Target, a DNA-binding protein from Lachnospiraceae (possibly one domain of it): MKEQQTGTIEIPLQERYMISLKEASAYFHIGIKKMRRMAEDNEGGFALFLGNRYLICRPKFEEYLLKVMENSRTEQEICDDEISH
Starting binder, a 90-residue minibinder: NNSNLSPAERARAEAIIDEMIDEMIEMINIAYLRLLANPKVSPKRGDRIMLLIIMELYYIVEIAKANMSPEVFAEGKREMAAIRRRIANL

A model of the two together, with the target as the first chain:
């Protein structure tokens, strides 16, 4: 007879939807002060402030980071076409 | 009314709020896994369900922060238990 554990297996960070500021800092390798500033700005709508702490929607932050990377490449391509030649 | 709390009472109440937020995070993460595992829920519908759950839990905690009394805490925990049952049925 298999006894069901009353404790829960901890969900790995990559499978979580909502994570702490500290967890996001560690998972994305972003310094805690920078991570806090990004959450305060909340560009992309990935952060929620509650109980004197920031909660980070991991998938939305990933989407935001991908858009930042895409926009940087796009701006560089436009600049290269207009200026360098 | 939070202006009536002694420093010790406020610290105790804020610890209860922190515990409620920890429960909120756990509930959100469980709901997410259940929605991902449910092939009948589209990604778009799943996002809307997550938003609803998050906002319901957010306001439960905000109400408890606005009035840190045992009665408001008990009501908030009852509401969270009801949401946990809804999550179990996702």

The target site combined a loop (Arg16, Tyr17, Met18), an apolar strand patch (Leu48, Leu50, Leu55), a turn at Gly51 and Asn52, and the basic residues Arg53 and Arg58. The binder met it with helices 1 and 2. On helix 1, Asp18 and Asp22 paired with target Arg53, Ile21 and Ile25 lay against the strands, and Asn29 and Tyr32 held the loop. On helix 2, Met50 and Ile54 covered the loop, while Tyr58 and Val61 reached Leu50.

Every structure and every verdict on binding below was computed; nothing was measured. Each variant was compared with the parent, the best design so far. A variant predicted to be better became the next parent; otherwise its substitutions were dropped.

## Variant 1: Leu36→Arg, Ile54→Thr

Leu36, on helix 1, had no steady contact with the target. Ile54, on helix 2, packed against target Tyr17 and Met18.

With Leu36→Arg and Ile54→Thr, the binder was predicted to grip the target better, and both substitutions were carried forward. The modelled contacts do not explain the gain. Arg36 sat near target Arg58, a like charge, and Thr54 made only light contact with Tyr17, Met18 and Leu48. Ile21, Leu33 and Lys65 each lost a contact as well.

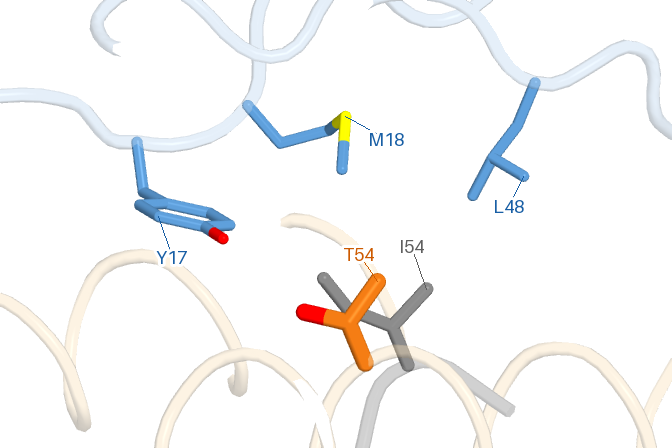
Ile54→Thr beside target Tyr17, Met18 and Leu48, with the old side chain in gray, the new one in orange and the target's residues in blue. Dashes in these pictures mark polar contacts in a single prediction; the discussion ignores those that don't recur across predictions.

## Variant 2: Ile25→Ala, Glu62→Phe

In the parent, Ile25 on helix 1 packed against target Leu55, and Glu62 on helix 2 lay against Leu50.

The predicted effect of Ile25→Ala with Glu62→Phe was that the binder would hold the target less well. Ala25 had no steady contact, and Phe62 only grazed Leu50. Asp18 lost its salt bridge with Arg53, although Ile21 gained Leu55 and Leu33 gained Ile11. Alanine's small side chain probably left Leu55 less well covered, but the two substitutions were not separated.

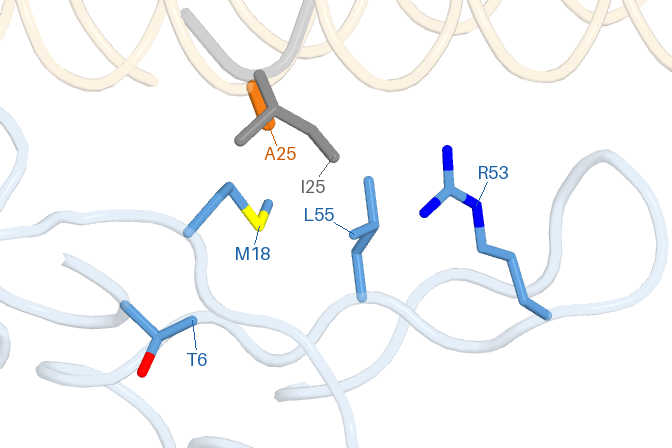
Ile25→Ala near target Thr6, Met18, Arg53 and Leu55.

## Variant 3: Tyr32→Pro, Leu33→Phe

These neighbours sat on helix 1. Tyr32 packed against target Glu15, Arg16 and Tyr17 and hydrogen-bonded to Arg58. Leu33 lightly touched Ile11 and Glu15.

For Tyr32→Pro with Leu33→Phe, target binding was predicted to be greatly diminished. The model did not place this variant reliably, so its new contacts cannot be read. Proline tends to disrupt a helix when placed within one, which may have contributed alongside the loss of the tyrosine.

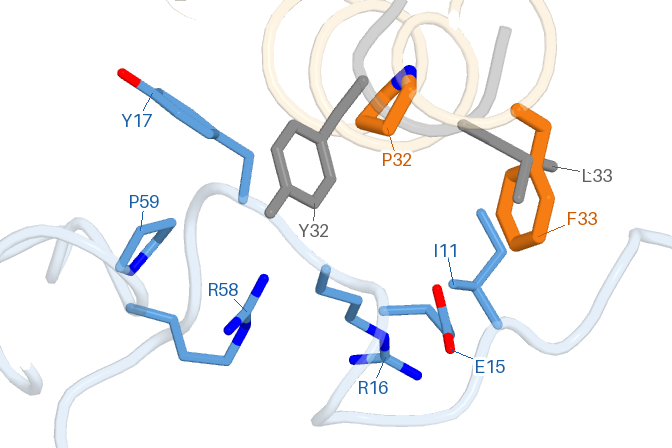
Tyr32→Pro and Leu33→Phe near target Ile11, Glu15, Arg16, Tyr17, Arg58 and Pro59.

## Variant 4: Ile21→Asn, Leu33→Glu, Arg36→Gln

All three positions were on helix 1. Ile21 packed against target Leu50 and Arg53, Leu33 lightly touched Ile11 and Glu15, and Arg36 lay near the like-charged Arg58.

Ile21→Asn, Leu33→Glu and Arg36→Gln on the target: a probable impairment, and a large one. Again no dependable placement emerged. A plausible reason is that polar or charged groups replaced apolar ones at positions 21 and 33, though the share of each substitution is unknown.

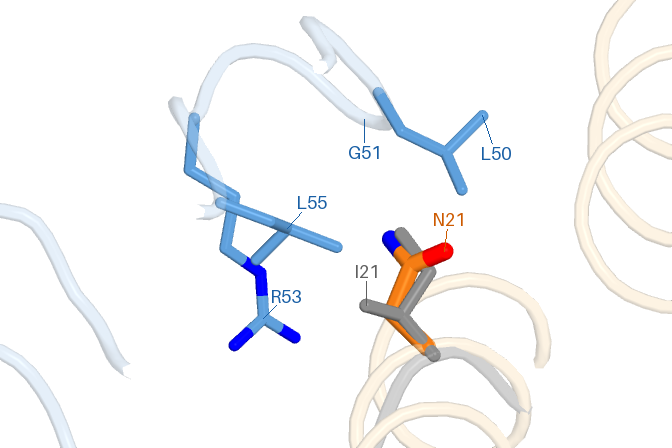
Ile21→Asn, laid onto the parent's pose, near target Leu50, Gly51, Arg53 and Leu55.

## Variant 5: Ala37→Ser, Thr54→Ile, Ala81→Glu

Ala37 on helix 1 and Ala81 on helix 3 had no steady target contact. Thr54 lightly touched target Tyr17, Met18 and Leu48; its replacement restored the starting residue.

With Ala37→Ser, Thr54→Ile and Ala81→Glu, the binder was predicted to grip the target worse. Ile54 packed against Tyr17 and Met18 once more, while Ser37 and Glu81 still touched nothing steadily. The contacts therefore do not account for the loss: closer packing at position 54 accompanied a poorer prediction.

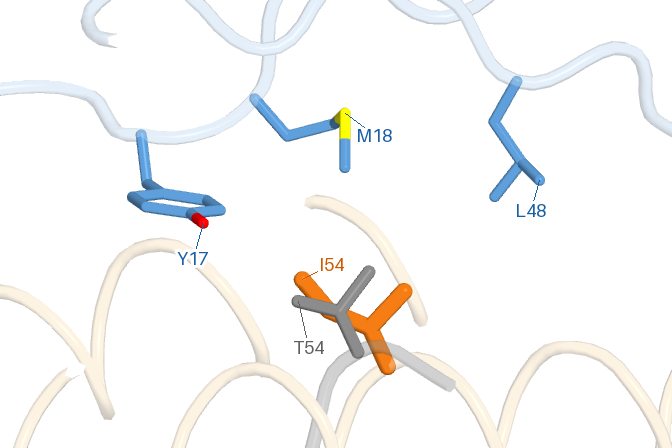
Thr54→Ile beside target Tyr17, Met18 and Leu48.

## Variant 6: Ile25→Phe, Asn29→Phe

Ile25 packed against target Leu55. One helical turn further on, Asn29 packed against Arg16, and its side chain hydrogen-bonded to the backbone of Tyr17 and Met18.

The predicted effect of Ile25→Phe with Asn29→Phe was a much poorer hold on the target. The modelled pose was too uncertain to yield new contacts. Phenylalanine's side chain cannot form hydrogen bonds like those of Asn29, a probable part of the loss, with the added bulk at position 25 as another candidate.

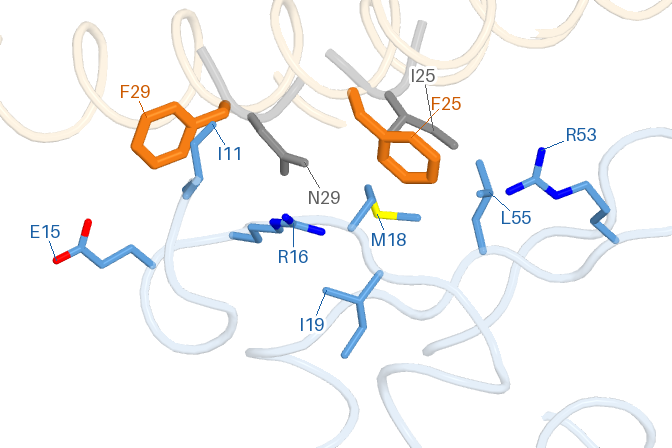
Asn29→Phe and Ile25→Phe near target Ile11, Glu15, Arg16, Met18, Ile19, Arg53 and Leu55.

## Variant 7: Asp18→Tyr, Tyr58→Met

Asp18, on helix 1, held target Arg53 through a salt bridge and a hydrogen bond from its own backbone. Tyr58, on helix 2, packed against Leu48 and Leu50.

For Asp18→Tyr with Tyr58→Met, target binding was predicted to be strongly diminished. Tyr18 packed against Gly51 instead of holding Arg53, and Met58 kept Leu48 but lost Leu50. Tyrosine lacks the negative charge that had paired with Arg53, which probably mattered, though the change at position 58 may also have contributed to the predicted loss.

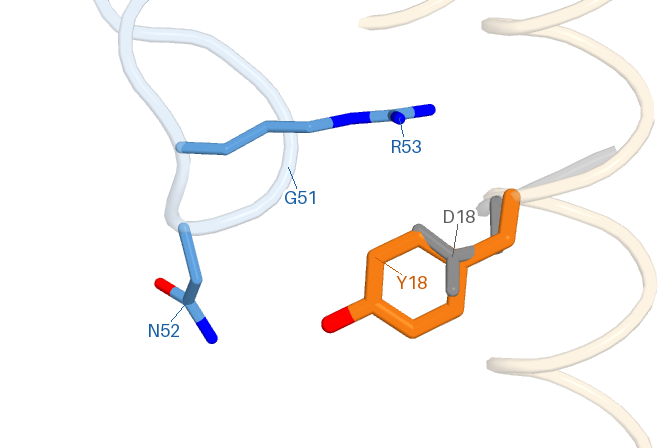
Asp18→Tyr near target Gly51, Asn52 and Arg53.

## Variant 8: Asn29→Tyr, Leu51→Ile

Asn29 packed against target Arg16 and hydrogen-bonded to the backbone of Tyr17 and Met18. Leu51, on helix 2, lightly touched Tyr17.

Asn29→Tyr and Leu51→Ile on the target: probable impairment, again large. Tyr29 packed against Ile11 and lost all of asparagine's listed contacts, while Ile51 touched Tyr17 as lightly as before. Arg36 left Arg58 and formed a salt bridge with Glu15. That new pairing apparently did not offset the lost hydrogen bonds to the loop.

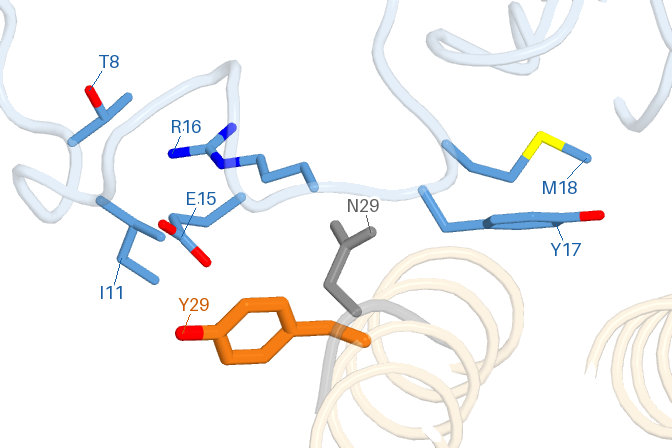
Asn29→Tyr near target Thr8, Ile11, Glu15, Arg16, Tyr17 and Met18.

## Variant 9: Ile25→Gly, Tyr32→Arg, Glu62→Trp

Ile25 packed against target Leu55 and Glu62 against Leu50. Tyr32 packed against Glu15, Arg16 and Tyr17 and hydrogen-bonded to Arg58.

With Ile25→Gly, Tyr32→Arg and Glu62→Trp, the binder was predicted to grip the target far worse. No trustworthy arrangement was modelled. One likely contributor was charge: Arg32 would add a positive group where the target already presents Arg16 and Arg58. The other substitutions may have contributed too.

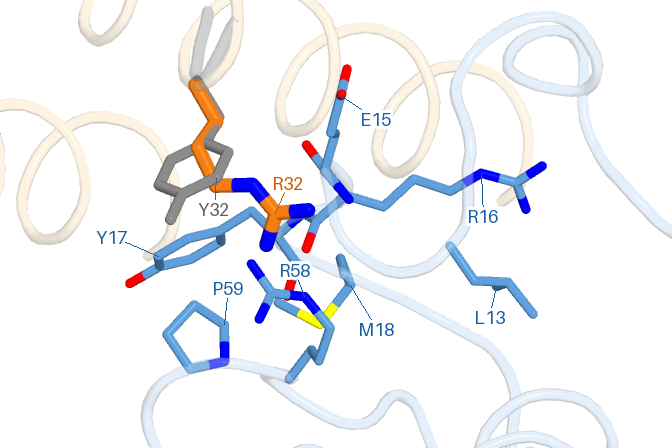
Tyr32→Arg, laid onto the parent's pose, near target Leu13, Glu15, Arg16, Tyr17, Met18, Arg58 and Pro59.

## Variant 10: Asp22→Tyr, Glu26→Asp, Val61→Phe

Asp22, on helix 1, formed a salt bridge with target Arg53. Glu26, one turn along, had no steady contact. Val61, on helix 2, packed against Leu50.

The likely effect of Asp22→Tyr, Glu26→Asp and Val61→Phe was a large predicted drop in binding. Tyr22 kept only a hydrogen bond to Arg53. Asp26 packed against Gly7 and Ile9 and hydrogen-bonded to the backbone of Thr8, Phe61 packed against Leu50 and Gly51, and Arg36 gained a salt bridge with Glu15. Asp18 lost its backbone hydrogen bond to Arg53, and Met24 lost Leu50. Poorer charge pairing at Arg53 may have outweighed the gains.

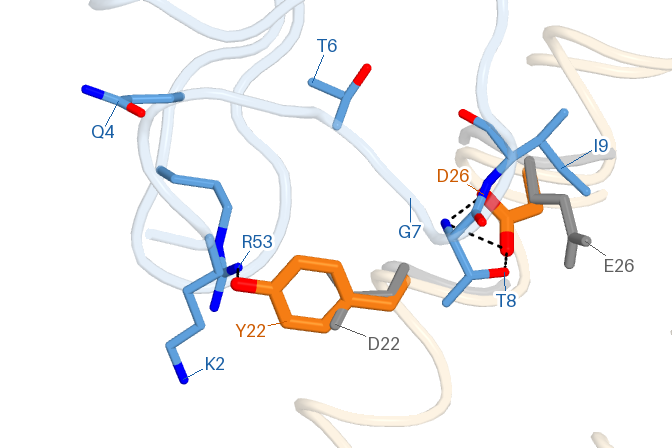
Glu26→Asp and Asp22→Tyr near target Lys2, Gln4, Thr6, Gly7, Thr8, Ile9 and Arg53.

## Variant 11: Met50→Tyr, Lys65→Asn

Both positions were on helix 2. Met50 packed against target Tyr17, and Lys65 lightly touched Asn52.

For Met50→Tyr with Lys65→Asn, target binding was predicted to be severely diminished. Yet Tyr50 still packed against Tyr17, Asn65 made light contact with Gly51, and Ile21 gained Leu55. These contacts do not explain so large a loss.

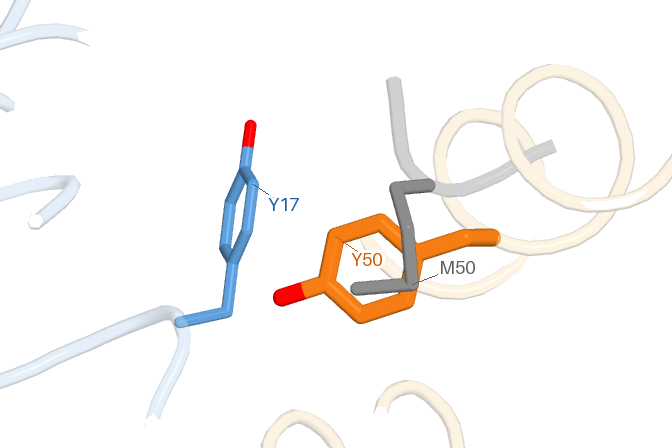
Met50→Tyr beside target Tyr17.

## Variant 12: Ile21→Asp, Ile28→Trp, Glu62→Val

Ile21 packed against target Leu50 and Arg53, Ile28 against Tyr17 and Met18, and Glu62 against Leu50.

Ile21→Asp, Ile28→Trp and Glu62→Val on the target: a large probable impairment. Trp28 packed against Met18, Leu48 and Leu55 but left Tyr17. Asp21 barely reached Leu50 and Arg53, and Val62 had no steady contact. Tyr32, Thr54 and Tyr58 picked up contacts, but Asp18 lost its entire hold on Arg53. Tryptophan's bulk may have disturbed the fit, although the effects of the three changes cannot be separated.

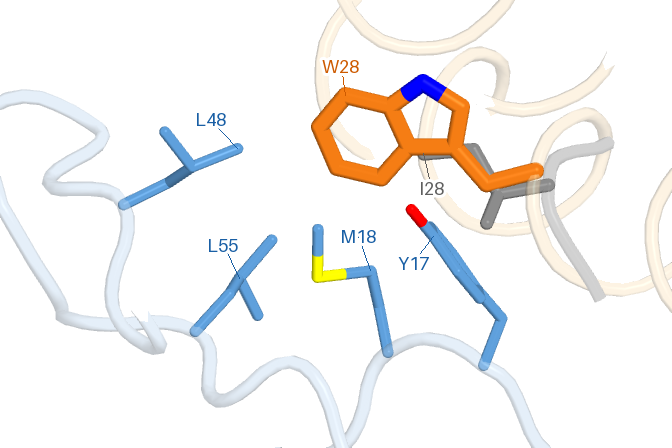
Ile28→Trp near target Tyr17, Met18, Leu48 and Leu55.

## Variant 13: Asp18→Pro, Ile21→Glu

Asp18 held target Arg53 through its salt bridge and backbone hydrogen bond. Ile21 packed against Leu50 and Arg53.

With Asp18→Pro and Ile21→Glu, the binder was predicted to grip the target worse. Pro18 only brushed Arg53. Glu21 kept Leu50 and formed its own salt bridge with Arg53, while Val61 lost Leu50. Moving the negative charge from position 18 to position 21 apparently did not compensate for losing Asp18.

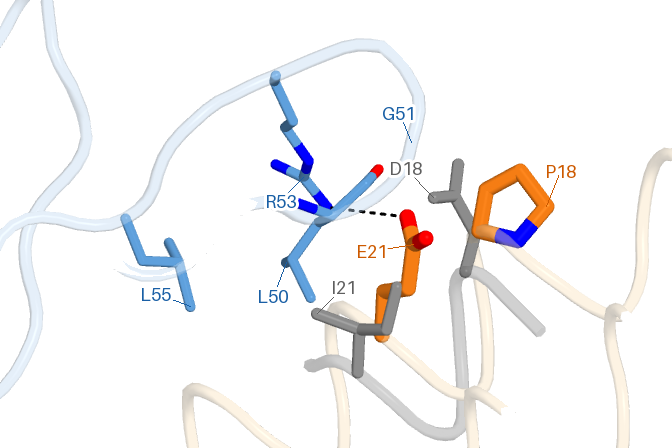
Ile21→Glu and Asp18→Pro near target Leu50, Gly51, Arg53 and Leu55.

## Variant 14: Ala37→Glu, Ala66→Ser

Ala37 on helix 1 and Ala66 on helix 2 both lacked steady target contacts.

With Ala37→Glu and Ala66→Ser, target binding was predicted to be preserved at about the same level, so the parent was retained. Neither new residue gained a steady contact, though Leu33 now packed against Ile11. The result fits two positions lying away from the interface.

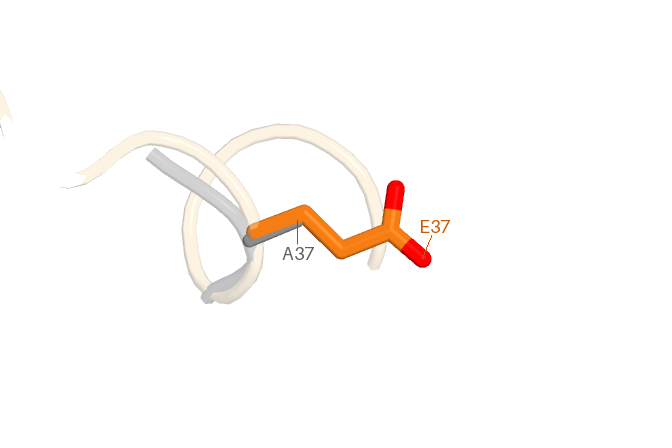
Ala37→Glu, with no target residue close enough to be drawn.

## Variant 15: Ile21→Thr, Ile25→Thr, Leu51→Pro

Ile21 packed against target Leu50 and Arg53, and Ile25 against Leu55. Leu51, on helix 2, lightly touched Tyr17.

For Ile21→Thr, Ile25→Thr and Leu51→Pro together, target binding was predicted to be enhanced, and all three were carried into the new parent. Thr21 hydrogen-bonded to both the side chain and the backbone of Asn52 while packing against Arg53. Thr25 kept Leu55, and Pro51 still lightly touched Tyr17. Ile17 gained Gly51, Asp18 gained a hydrogen bond to Asn52, and Leu33 gained Ile11; Val61 lost Leu50, and Arg36 moved away from Arg58. Threonine's hydroxyl, absent from isoleucine, plausibly helped at position 21, but no variant isolated it.

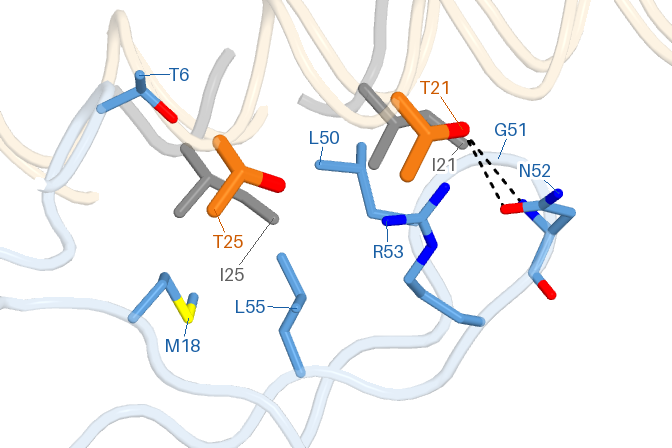
Ile21→Thr and Ile25→Thr near target Thr6, Met18, Leu50, Gly51, Asn52, Arg53 and Leu55.

## Variant 16: Asp22→His, Tyr32→Asn

In the new parent, Asp22 formed a salt bridge with target Arg53, and Tyr32 packed against Glu15, Arg16 and Tyr17.

Asp22→His and Tyr32→Asn on the target: probable impairment, and a large one. His22 packed against and hydrogen-bonded to Arg53, but the salt bridge was gone. Asn32 hydrogen-bonded to the backbone of Glu15 and kept Tyr17, but lost Arg16. Val61 regained Leu50, whereas Ile17, Asp18 and Thr21 each lost a contact. Losing both aspartate's negative charge and tyrosine's broad ring probably hurt.

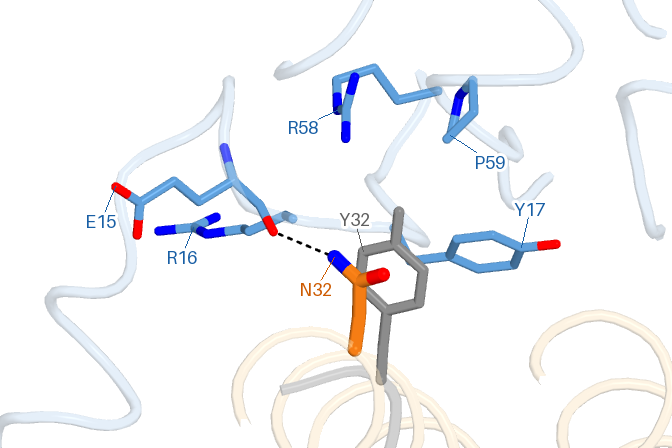
Tyr32→Asn near target Glu15, Arg16, Tyr17, Arg58 and Pro59.

## Variant 17: Met50→Glu, Thr54→Gln, Tyr58→Phe

All three positions were on helix 2. Met50 packed against target Tyr17, Thr54 lightly touched Tyr17, Met18 and Leu48, and Tyr58 packed against Leu48 and Leu50.

With Met50→Glu, Thr54→Gln and Tyr58→Phe, the binder was predicted to grip the target far worse, and its pose shifted. Glu50 hydrogen-bonded to Tyr17 and formed a salt bridge with Lys60, while Gln54 and Phe58 had no steady contact. Thr21 gained Leu50 and Leu55 but lost its hydrogen bonds to Asn52, as did Asp18. Arg36 paired with Glu15. The new charge at position 50 may have favored the shift, but the substitutions were not tested singly.

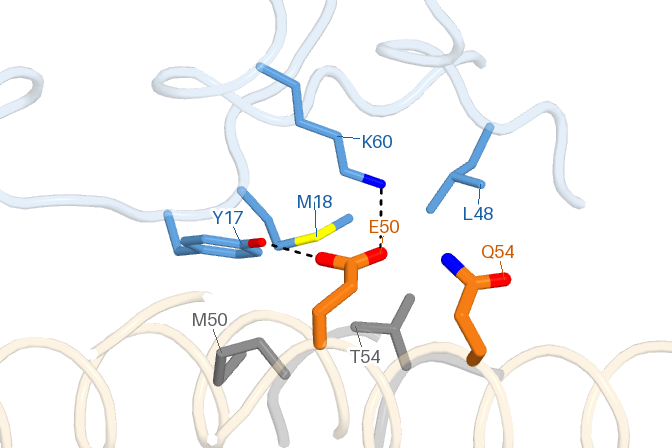
Met50→Glu and Thr54→Gln near target Tyr17, Met18, Leu48 and Lys60.

## Final design and lessons for this target

The best design was the parent established by variant 15, predicted to bind far better than the starting binder. It carried Ile21→Thr, Ile25→Thr, Leu36→Arg, Leu51→Pro and Ile54→Thr.

Final binder: NNSNLSPAERARAEAIIDEMTDEMTEMINIAYLRLRANPKVSPKRGDRIMPLITMELYYIVEIAKANMSPEVFAEGKREMAAIRRRIANL

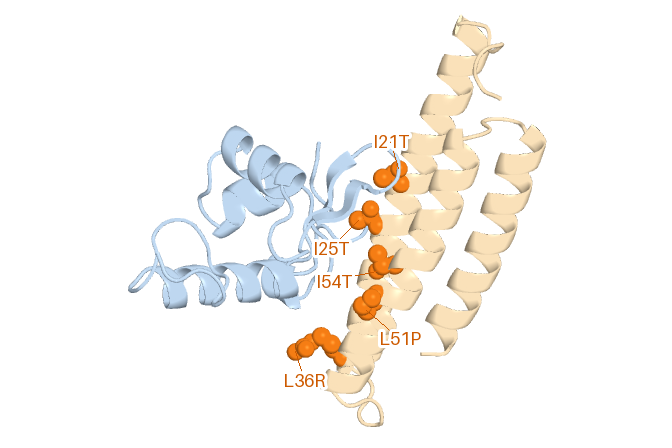
The whole final complex, with the target in pale blue, the binder in pale orange and the side chains that differ from the start as orange spheres.

The predictions favored a binder that held the basic residue, the turn and the loop together. Acidic side chains at positions 18 and 22 suited target Arg53; every replacement there belonged to a variant predicted to be worse. Threonine at 21 could also engage Asn52. Polarity alone was not enough at that position, since variants with asparagine, aspartate or glutamate there were predicted to fare worse.

For the loop, the predictions favored Asn29, with its side-chain hydrogen bonds to the backbone of Tyr17 and Met18, and the broad aromatic Tyr32. Apolar Ile28 and Met50 also covered Tyr17. Against the strands, position 25 favored a mid-sized side chain, threonine or isoleucine, over glycine, alanine or phenylalanine. Tyr58 was best kept, as methionine and phenylalanine both appeared in variants predicted to be much poorer. Thr54 was favored despite its light contact, for reasons the contacts do not show.

The patterns to avoid were losing negative charge near Arg53, adding positive charge at position 32, placing large aromatics at 25, 28 or 29, and putting proline at 18 or 32. Proline at 51, by contrast, was part of an improved set. Glutamate at 37 and serine at 66 appeared tolerated. Because substitutions were always made in groups, these remain predicted preferences rather than proven single-residue effects.